Reading a nanobody interface with a polyhydroxyalkanoic acid system protein

A methionine flanked by two more methionines marks the site on this target, a polyhydroxyalkanoic acid system protein from Gammaproteobacteria. Its flexible, oily side chain belongs to a helical patch that also includes a leucine, a phenylalanine and a few charged residues. The binder is a nanobody of 116 residues. Structures and outcomes alike come from computer modelling, with no assay behind them.

Target sequence: MSSLCIKRQHTMAPDKLKSEVEALADKLVDKFGGSYQWEGDKIRYAYSGGVKASVACTPKDVQVDVELGMMMSMLKGKIKSEVEGYLDKHIT

Starting nanobody: QVQLQESGGGLVQAGGSLRLSCAASGNTFGIAVMGWYRQAPGKEREFVAGIRGSRTIYADSVKGRFTISRDNAKNTVYLQMNSLKPEDTAVYYCAAFHRTEYRLYWGQGTQVTVSS

Structure prediction before any mutation:
Amino acid sequence: MSSLCIKRQHTMAPDKLKSEVEALADKLVDKFGGSYQWEGDKIRYAYSGGVKASVACTPKDVQVDVELGMMMSMLKGKIKSEVEGYLDKHIT
Amino acid sequence: QVQLQESGGGLVQAGGSLRLSCAASGNTFGIAVMGWYRQAPGKEREFVAGIRGSRTIYADSVKGRFTISRDNAKNTVYLQMNSLKPEDTAVYYCAAFHRTEYRLYWGQGTQVTVSS
């Protein structure tokens, strides 16, 4: 197993941040399948092909934790770049 | 769409060898990573080996005994399994990740049975 932790600060209202995070989760489900659910201010996403992720929303930052199975870990750098690019583009 | 077809499974005595093949067809140009998983009865599917270009990675339980290789001209991945143990008994699945479809494809599986 291999993991990523990516954190960004933001100045967004809680509802706006959660909306953006849920839109990301919806896109992941649309593209890869799997499912997600909210646990308070954290969304948990799981795809049986070897991806688990959580996105924790606080008043000051957002933290994405990704756990990759062995095969998907071979793409860790690409996945990291994609997550960072999404956060940089949508989290203000 | 990508289709994966495994072959080469069978019954073998402990200490023996088998070579599995997985042929990919369809939209194969975008396949970025290929590999093997296995599932024994009553257990979860577990990773065995993966290949991306010339880079290979193995589960600890098979390292030194199994070798993954790829023939890009044939869109085929091989798993050479040596020094087989009864614990290697499982259905072996080929898997392929397509980088532009963002999809993990699976084969139907091939049975490997190692008798003592």

Residues are numbered sequentially along each chain, without an antibody numbering scheme. At the start, the central methionine, target M71, meets binder V33, Y37, F47 and A95, while the binder's CDR3 loop reaches target F32. Each trial mutates the binder and is compared with the reference, the best design up to that point.

Trial 1. What happens when Y102L replaces a CDR3 tyrosine with leucine?

Prediction: The mutation is tolerated, and the start remains the reference. The tyrosine rests on target F32, whereas leucine lies against target K31, K78 and E82. Binder R103 also reaches target K31, and binder L104 forms a backbone hydrogen bond with it. The new contacts apparently balance the lost aromatic pairing.

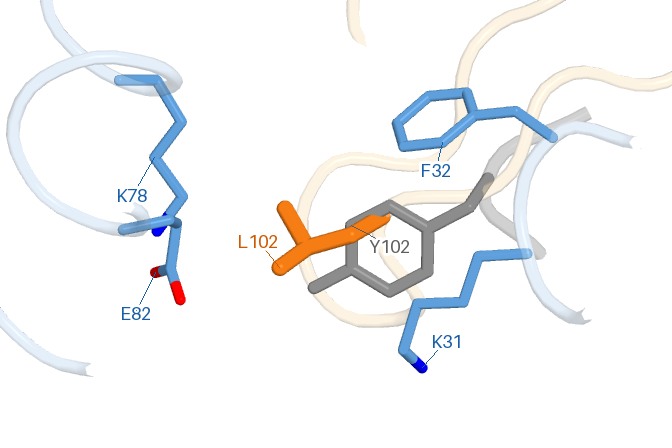
Y102L with target K31, F32, K78 and E82; close-ups show the old side chain in gray, the new one in orange and target residues in blue. In every panel, a dashed line is a polar contact in that particular model; the description keeps to bonds found in a majority of the models.

Trial 2. How does the design respond to T28V/I57V, in CDR1 and CDR2?

Prediction: It ranks about level, so neither mutation is kept. Binder position 28 has no lasting contact with the target as threonine or valine. At binder position 57, valine touches target M70 and M74 just as isoleucine does, suggesting that the extra carbon adds little.

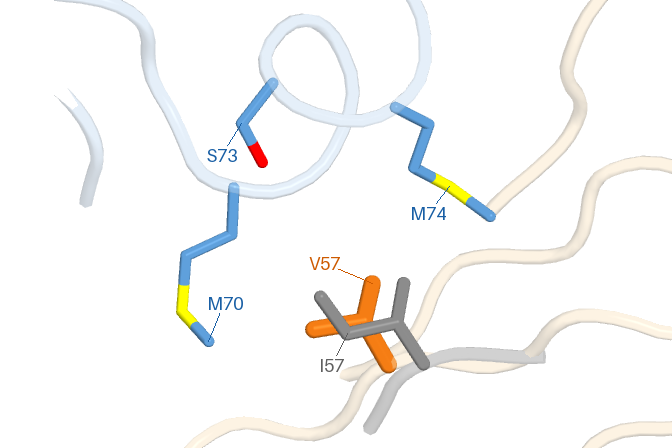
I57V beside target M70, S73 and M74.

Trial 3. What does Y102W do with its larger ring system?

Prediction: This design ranks higher and becomes the reference. The side chain leaves target F32 for target I79 and E82. A broad indole can cover both an isoleucine and the carbon stem of a glutamate, which may explain the gain.

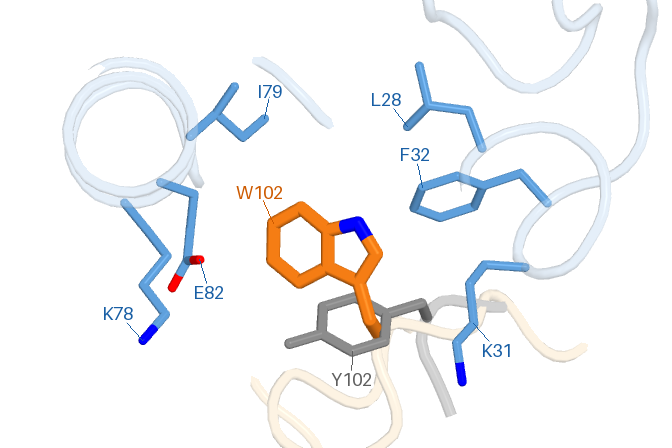
Y102W among target L28, K31, F32, K78, I79 and E82.

Trial 4. What follows from A59F/F97S, adding a ring in CDR2 and removing one in CDR3?

Prediction: The pair is damaging and is dropped. In the reference, binder A59 only grazes target M70, while binder F97 nestles against target F32, M72 and L75. The variant cannot be placed reliably. A small polar serine could leave that oily patch uncovered, but the new ring at 59 may share the blame.

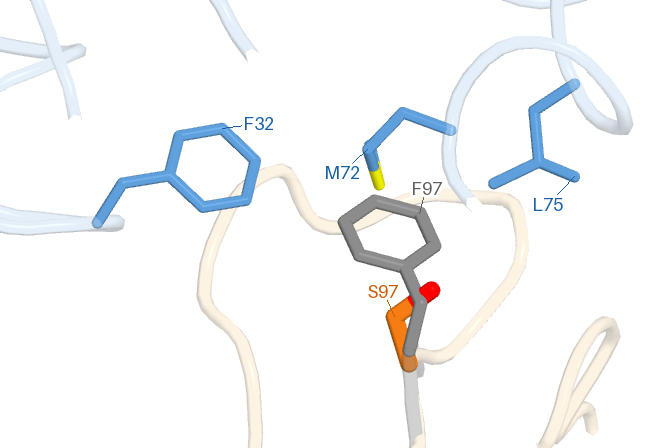
F97S with target F32, M72 and L75, the variant laid onto the earlier design's pose.

Trial 5. How does R52Y/Y58D/F97M fare?

Prediction: It ranks lower, and the reference stands. In CDR2, binder R52 lies against target M74 and L75 and hydrogen bonds to the M74 backbone; binder Y58 just brushes target M70. The variant has no dependable binding geometry. Methionine keeps position 97 hydrophobic, so the CDR2 changes are suspects too, but none of the three is isolated.

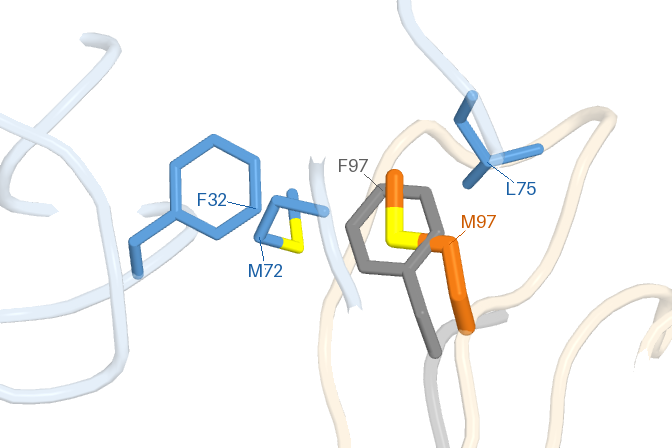
F97M near target F32, M72 and L75.

Trial 6. What about I51V/R52S/F97L, three smaller side chains?

Prediction: The set is tolerated but is not carried forward. Binder position 51 skims target M74 either way. Serine at 52 keeps touching target M74 but loses the hydrogen bond and target L75. Leucine at 97 holds target M72 and L75 and swaps F32 for M71.

Elsewhere, binder A32, R99 and L104 pick up target L75, K78 and M71, respectively. Binder L104 leaves target F32, and binder Y37 and W106 lose hydrogen bonds to target G49 and Y47. Gains and losses seem to cancel, so neither R52 nor a ring at 97 is indispensable in this combination.

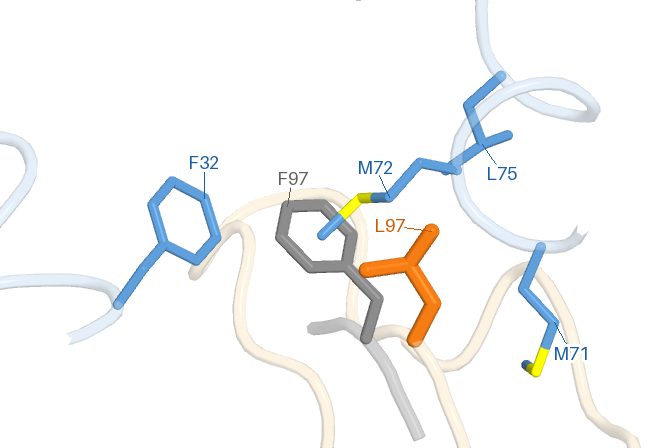
F97L with target F32, M71, M72 and L75.

Trial 7. What is the effect of F97K alone?

Prediction: The lysine variant ranks lower and is set aside. The ring's contacts with target F32, M72 and L75 give way to an uncertain placement of the binder. In this arrangement, a charged tip may be hard to accommodate among three nonpolar residues.

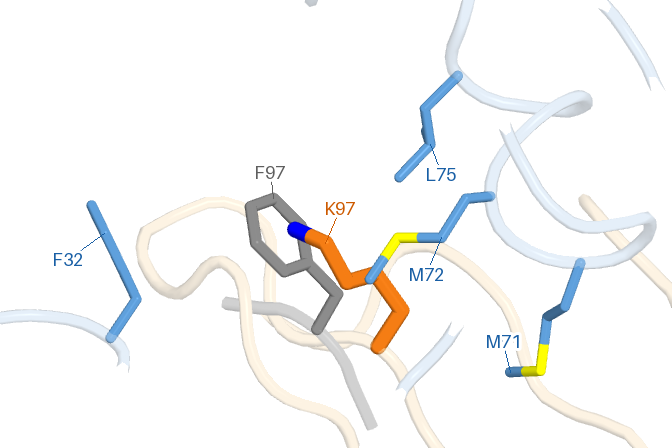
F97K facing target F32, M71, M72 and L75.

Trial 8. How does V33S in CDR1 compare?

Prediction: It is severely damaging, and valine stays. Binder V33 fits against target M71, M74 and L75, and with serine the model finds no convincing complex. In the present pose, the valine's methyl groups probably fill a hydrophobic space that a hydroxyl serves poorly.

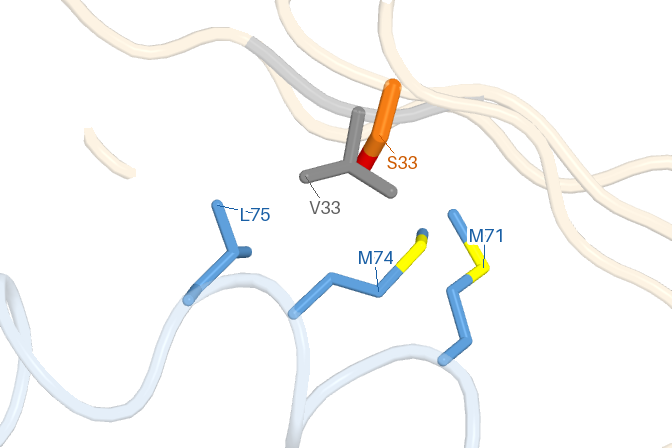
V33S beside target M71, M74 and L75.

Trial 9. What does W102F change?

Prediction: Phenylalanine is advantageous and enters the reference. It retains the tryptophan's contacts with target I79 and E82 and adds target F32 and K78. Next door, binder R103 gains a salt bridge to target D30 and a hydrogen bond to its backbone, while binder L104 pairs its backbone with target K31. Binder A95 loses target M71. The smaller ring may let the loop settle more closely in this pose.

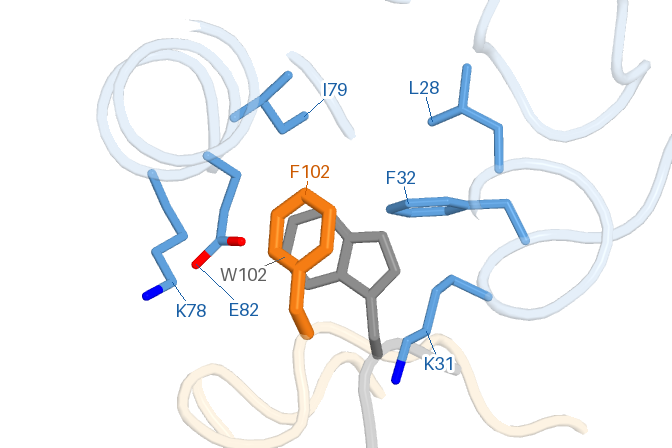
W102F among target L28, K31, F32, K78, I79 and E82.

Trial 10. Where does V33T/F102L/R103E leave the design?

Prediction: It ranks far lower and is discarded. No trustworthy pose emerges, so the contacts it might make are unknown. Threonine brings a hydroxyl toward target M71, M74 and L75, leucine removes the ring beside target F32, and glutamate puts a negative charge where arginine paired with target D30. Any of these could contribute.

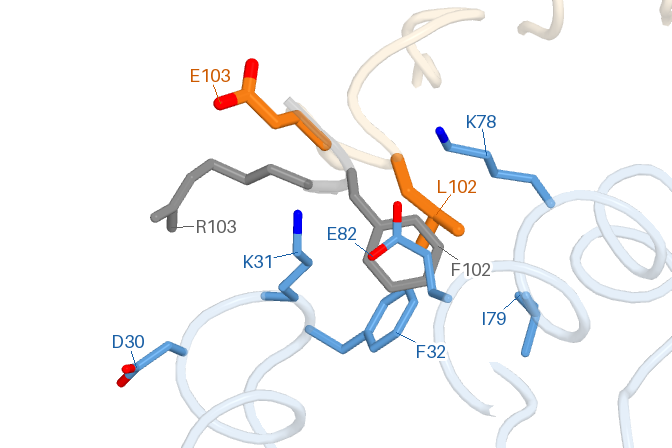
F102L/R103E with target D30, K31, F32, K78, I79 and E82.

Trial 11. What does the neutral replacement R103N do?

Prediction: The mutation is damaging, so arginine is retained. Asparagine removes a positive charge near target K31, but it also gives up the bonds to target D30 and only brushes target K31 and F32. Binder L104 gains target Y47 while losing its backbone bond to target K31. The lost polar links seem to outweigh the relief from repulsion.

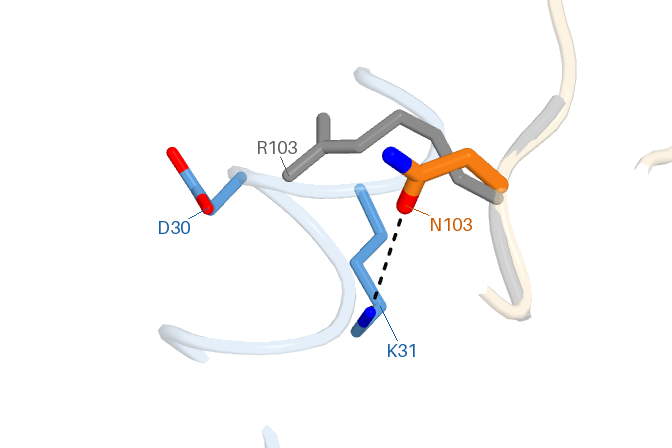
R103N beside target D30 and K31.

Trial 12. How does F97K behave with phenylalanine at binder position 102?

Prediction: It ranks far lower, leaving the reference unchanged. Binder F97 here leans on target F32 and L75, and its replacement leaves the docking unresolved. This arrangement, too, appears to need a nonpolar side chain there.

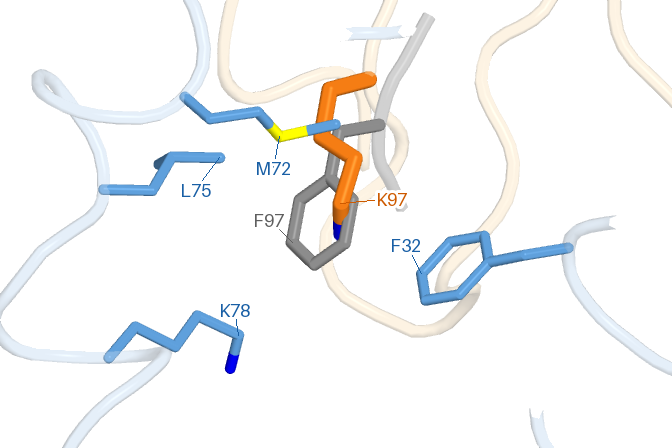
F97K near target F32, M72, L75 and K78.

Trial 13. What comes of placing lysine further along CDR3, with F102K?

Prediction: The design ranks lower and is not kept. The ring touches target F32, K78, I79 and E82, whereas lysine reaches only target K31 and makes no salt bridge with E82. Binder L104 loses target F32, although binder A95 regains target M71. A thin, charged chain seems a poor substitute for a ring between these helices.

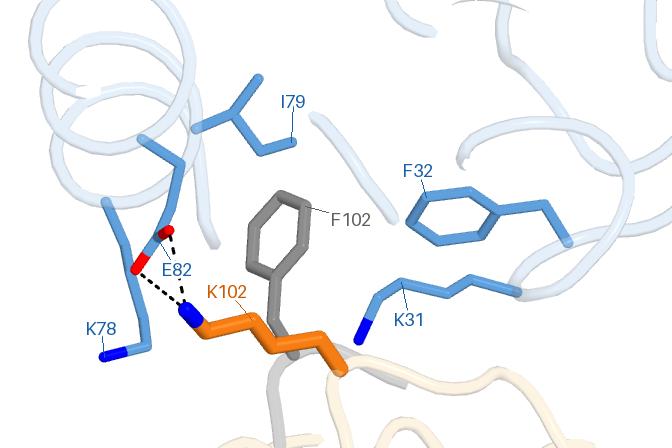
F102K with target K31, F32, K78, I79 and E82.

Trial 14. What happens with V33S/I57D/R103N, one mutation in each CDR?

Prediction: The combination ranks higher and becomes the reference. The binder shifts on the target. Serine at 33 keeps only target M71, and aspartate at 57 keeps only target M70. Asparagine at 103 leaves target D30 and K31 to lie against target F32 and Y47, hydrogen bonding to the backbone of the first and also to the tyrosine.

Binder R52 trades its bond to the target M74 backbone for bonds to target S73 and the M70 backbone. Binder A32 gains target M74, while binder F47 loses target M70 and binder F97 loses target F32. V33S and R103N were each damaging alone, so the benefit probably belongs to the combination and its new pose.

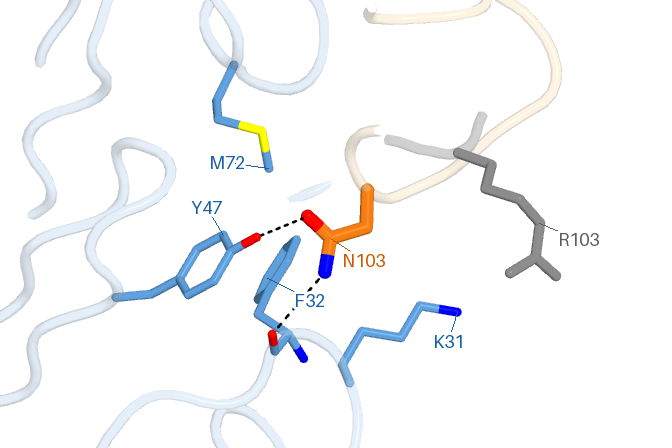
R103N with target K31, F32, Y47 and M72, the old binder laid onto the new pose.

Trial 15. How does F97K fare in the shifted pose?

Prediction: It is damaging, and phenylalanine remains. This time the complex is well defined: lysine keeps the ring's contacts with target M74 and L75 and adds target M72, presumably through its carbon chain. Binder N103 no longer rests against target Y47, which may be part of the cost.

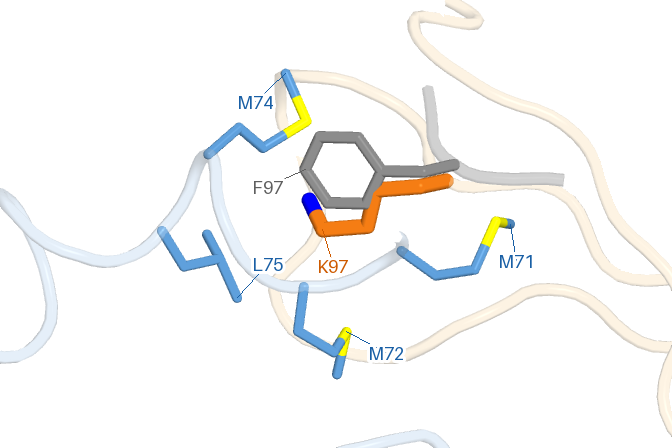
F97K beside target M71, M72, M74 and L75.

Trial 16. What do the CDR2 mutations G50I/D57V bring?

Prediction: The pair ranks far lower and is abandoned. Binder G50 sits at the fringe of target M70 and M71, and binder D57 touches target M70; the variant has no reliable placement. Valine at 57 was tolerated in the starting design, so crowding by isoleucine at 50 is a plausible cause, though it is not tested alone.

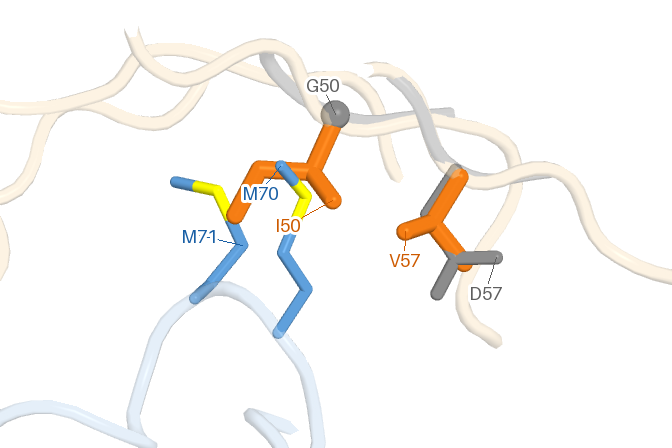
G50I/D57V near target M70 and M71, the variant laid onto the earlier design's pose.

Trial 17. What if S33V restores the original CDR1 residue?

Prediction: The reversion ranks lower, so serine stays. Valine adds target M70 and M74 to the contact with M71, but the pose moves. Framework residue E44 of the binder reaches target G34, Y47 and S48. Meanwhile binder A32 loses target M74, binder F47 loses target M71, and binder R52 loses its bond to the target M70 backbone. Alongside D57 and N103, the smaller serine appears to allow a better overall fit.

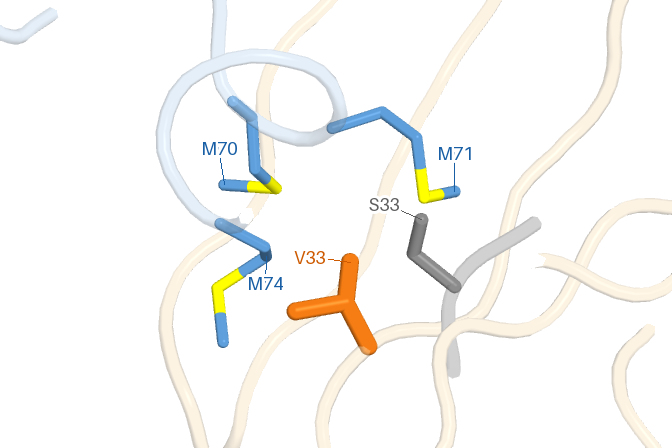
S33V with target M70, M71 and M74.

Trial 18. What is the result of pairing F97K/F102W?

Prediction: Together they are advantageous, and both join the reference. Lysine again adds target M72 to M74 and L75. Tryptophan keeps the phenylalanine's contacts with target K31, L75 and K78 and extends to target F32 and E82. Since F97K alone ranked lower against the same reference, tryptophan makes the difference, perhaps by covering target F32, which position 97 no longer reaches. Whether lysine itself helps is unresolved.

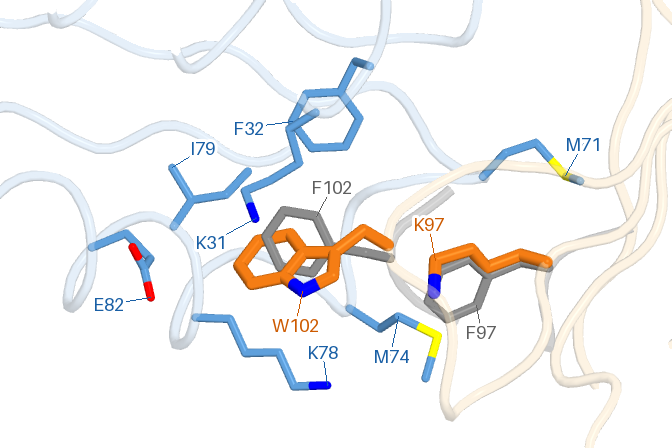
F97K/F102W among target K31, F32, M71, M74, K78, I79 and E82.

Trial 19. How does K97F/W102L compare?

Prediction: It ranks lower and is not adopted. Phenylalanine at 97 touches the same target residues as lysine, M72, M74 and L75. Leucine at 102 holds only target L75 and K78, giving up K31, F32 and E82. Binder N103 also loses its hold on target F32 and its hydrogen bond to target Y47. The contacts point toward the loss of tryptophan, although both positions change.

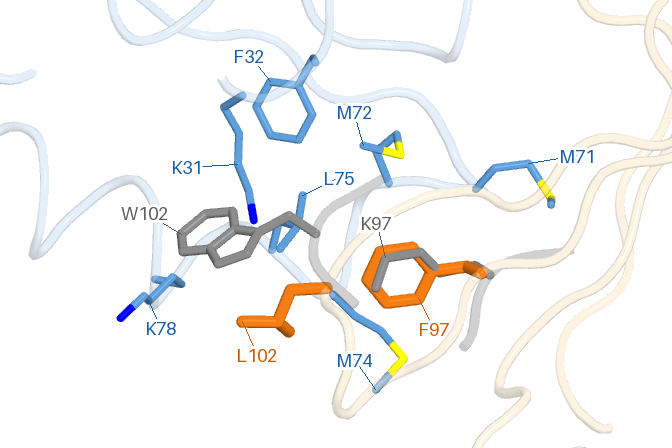
K97F/W102L with target K31, F32, M71, M72, M74, L75 and K78.

The best design overall comes from trial 18 and carries V33S/I57D/F97K/Y102W/R103N. It ranks far higher than the start, and its interface is predicted with confidence.

Final nanobody: QVQLQESGGGLVQAGGSLRLSCAASGNTFGIASMGWYRQAPGKEREFVAGIRGSRTDYADSVKGRFTISRDNAKNTVYLQMNSLKPEDTAVYYCAAKHRTEWNLYWGQGTQVTVSS

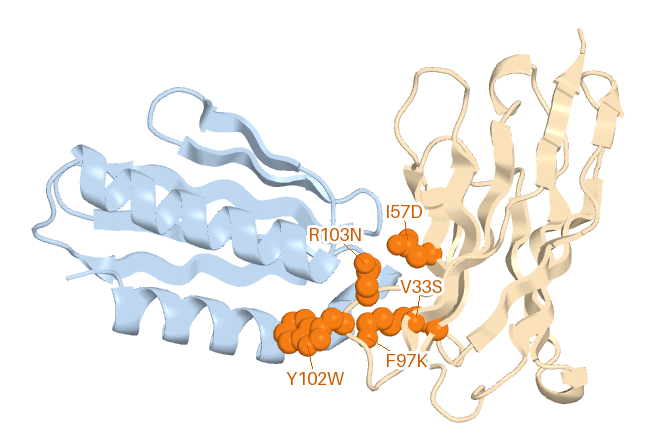
The whole final complex, with the target in pale blue, the binder in pale orange and the side chains that differ from the start as orange spheres.

The predictions favor a binder that encloses target M71 and covers the oily surface around it. Binder S33, Y37, F47 and L104 surround that methionine, while A32, D57 and the long side chain of K97 cover target M70, M72, M74 and L75 between them. Binder position 102 does best with an aromatic ring, phenylalanine in the earlier pose and tryptophan beside K97 in the later one, where it spans target K31, F32, L75, K78 and E82. Hydrogen bonds line the rim: binder N103 to target Y47 and the F32 backbone, W106 to target Y47, Y37 to the target G49 backbone, and R52 to target S73.

The predictions discourage lysine at binder position 102, lysine at 97 without the shifted pose and W102, and probably bulk at 50. They also warn against moving a mutation between designs without its partners. The earlier pose prefers V33 and R103, whereas the later one favors small, polar S33 in the company of D57 and N103.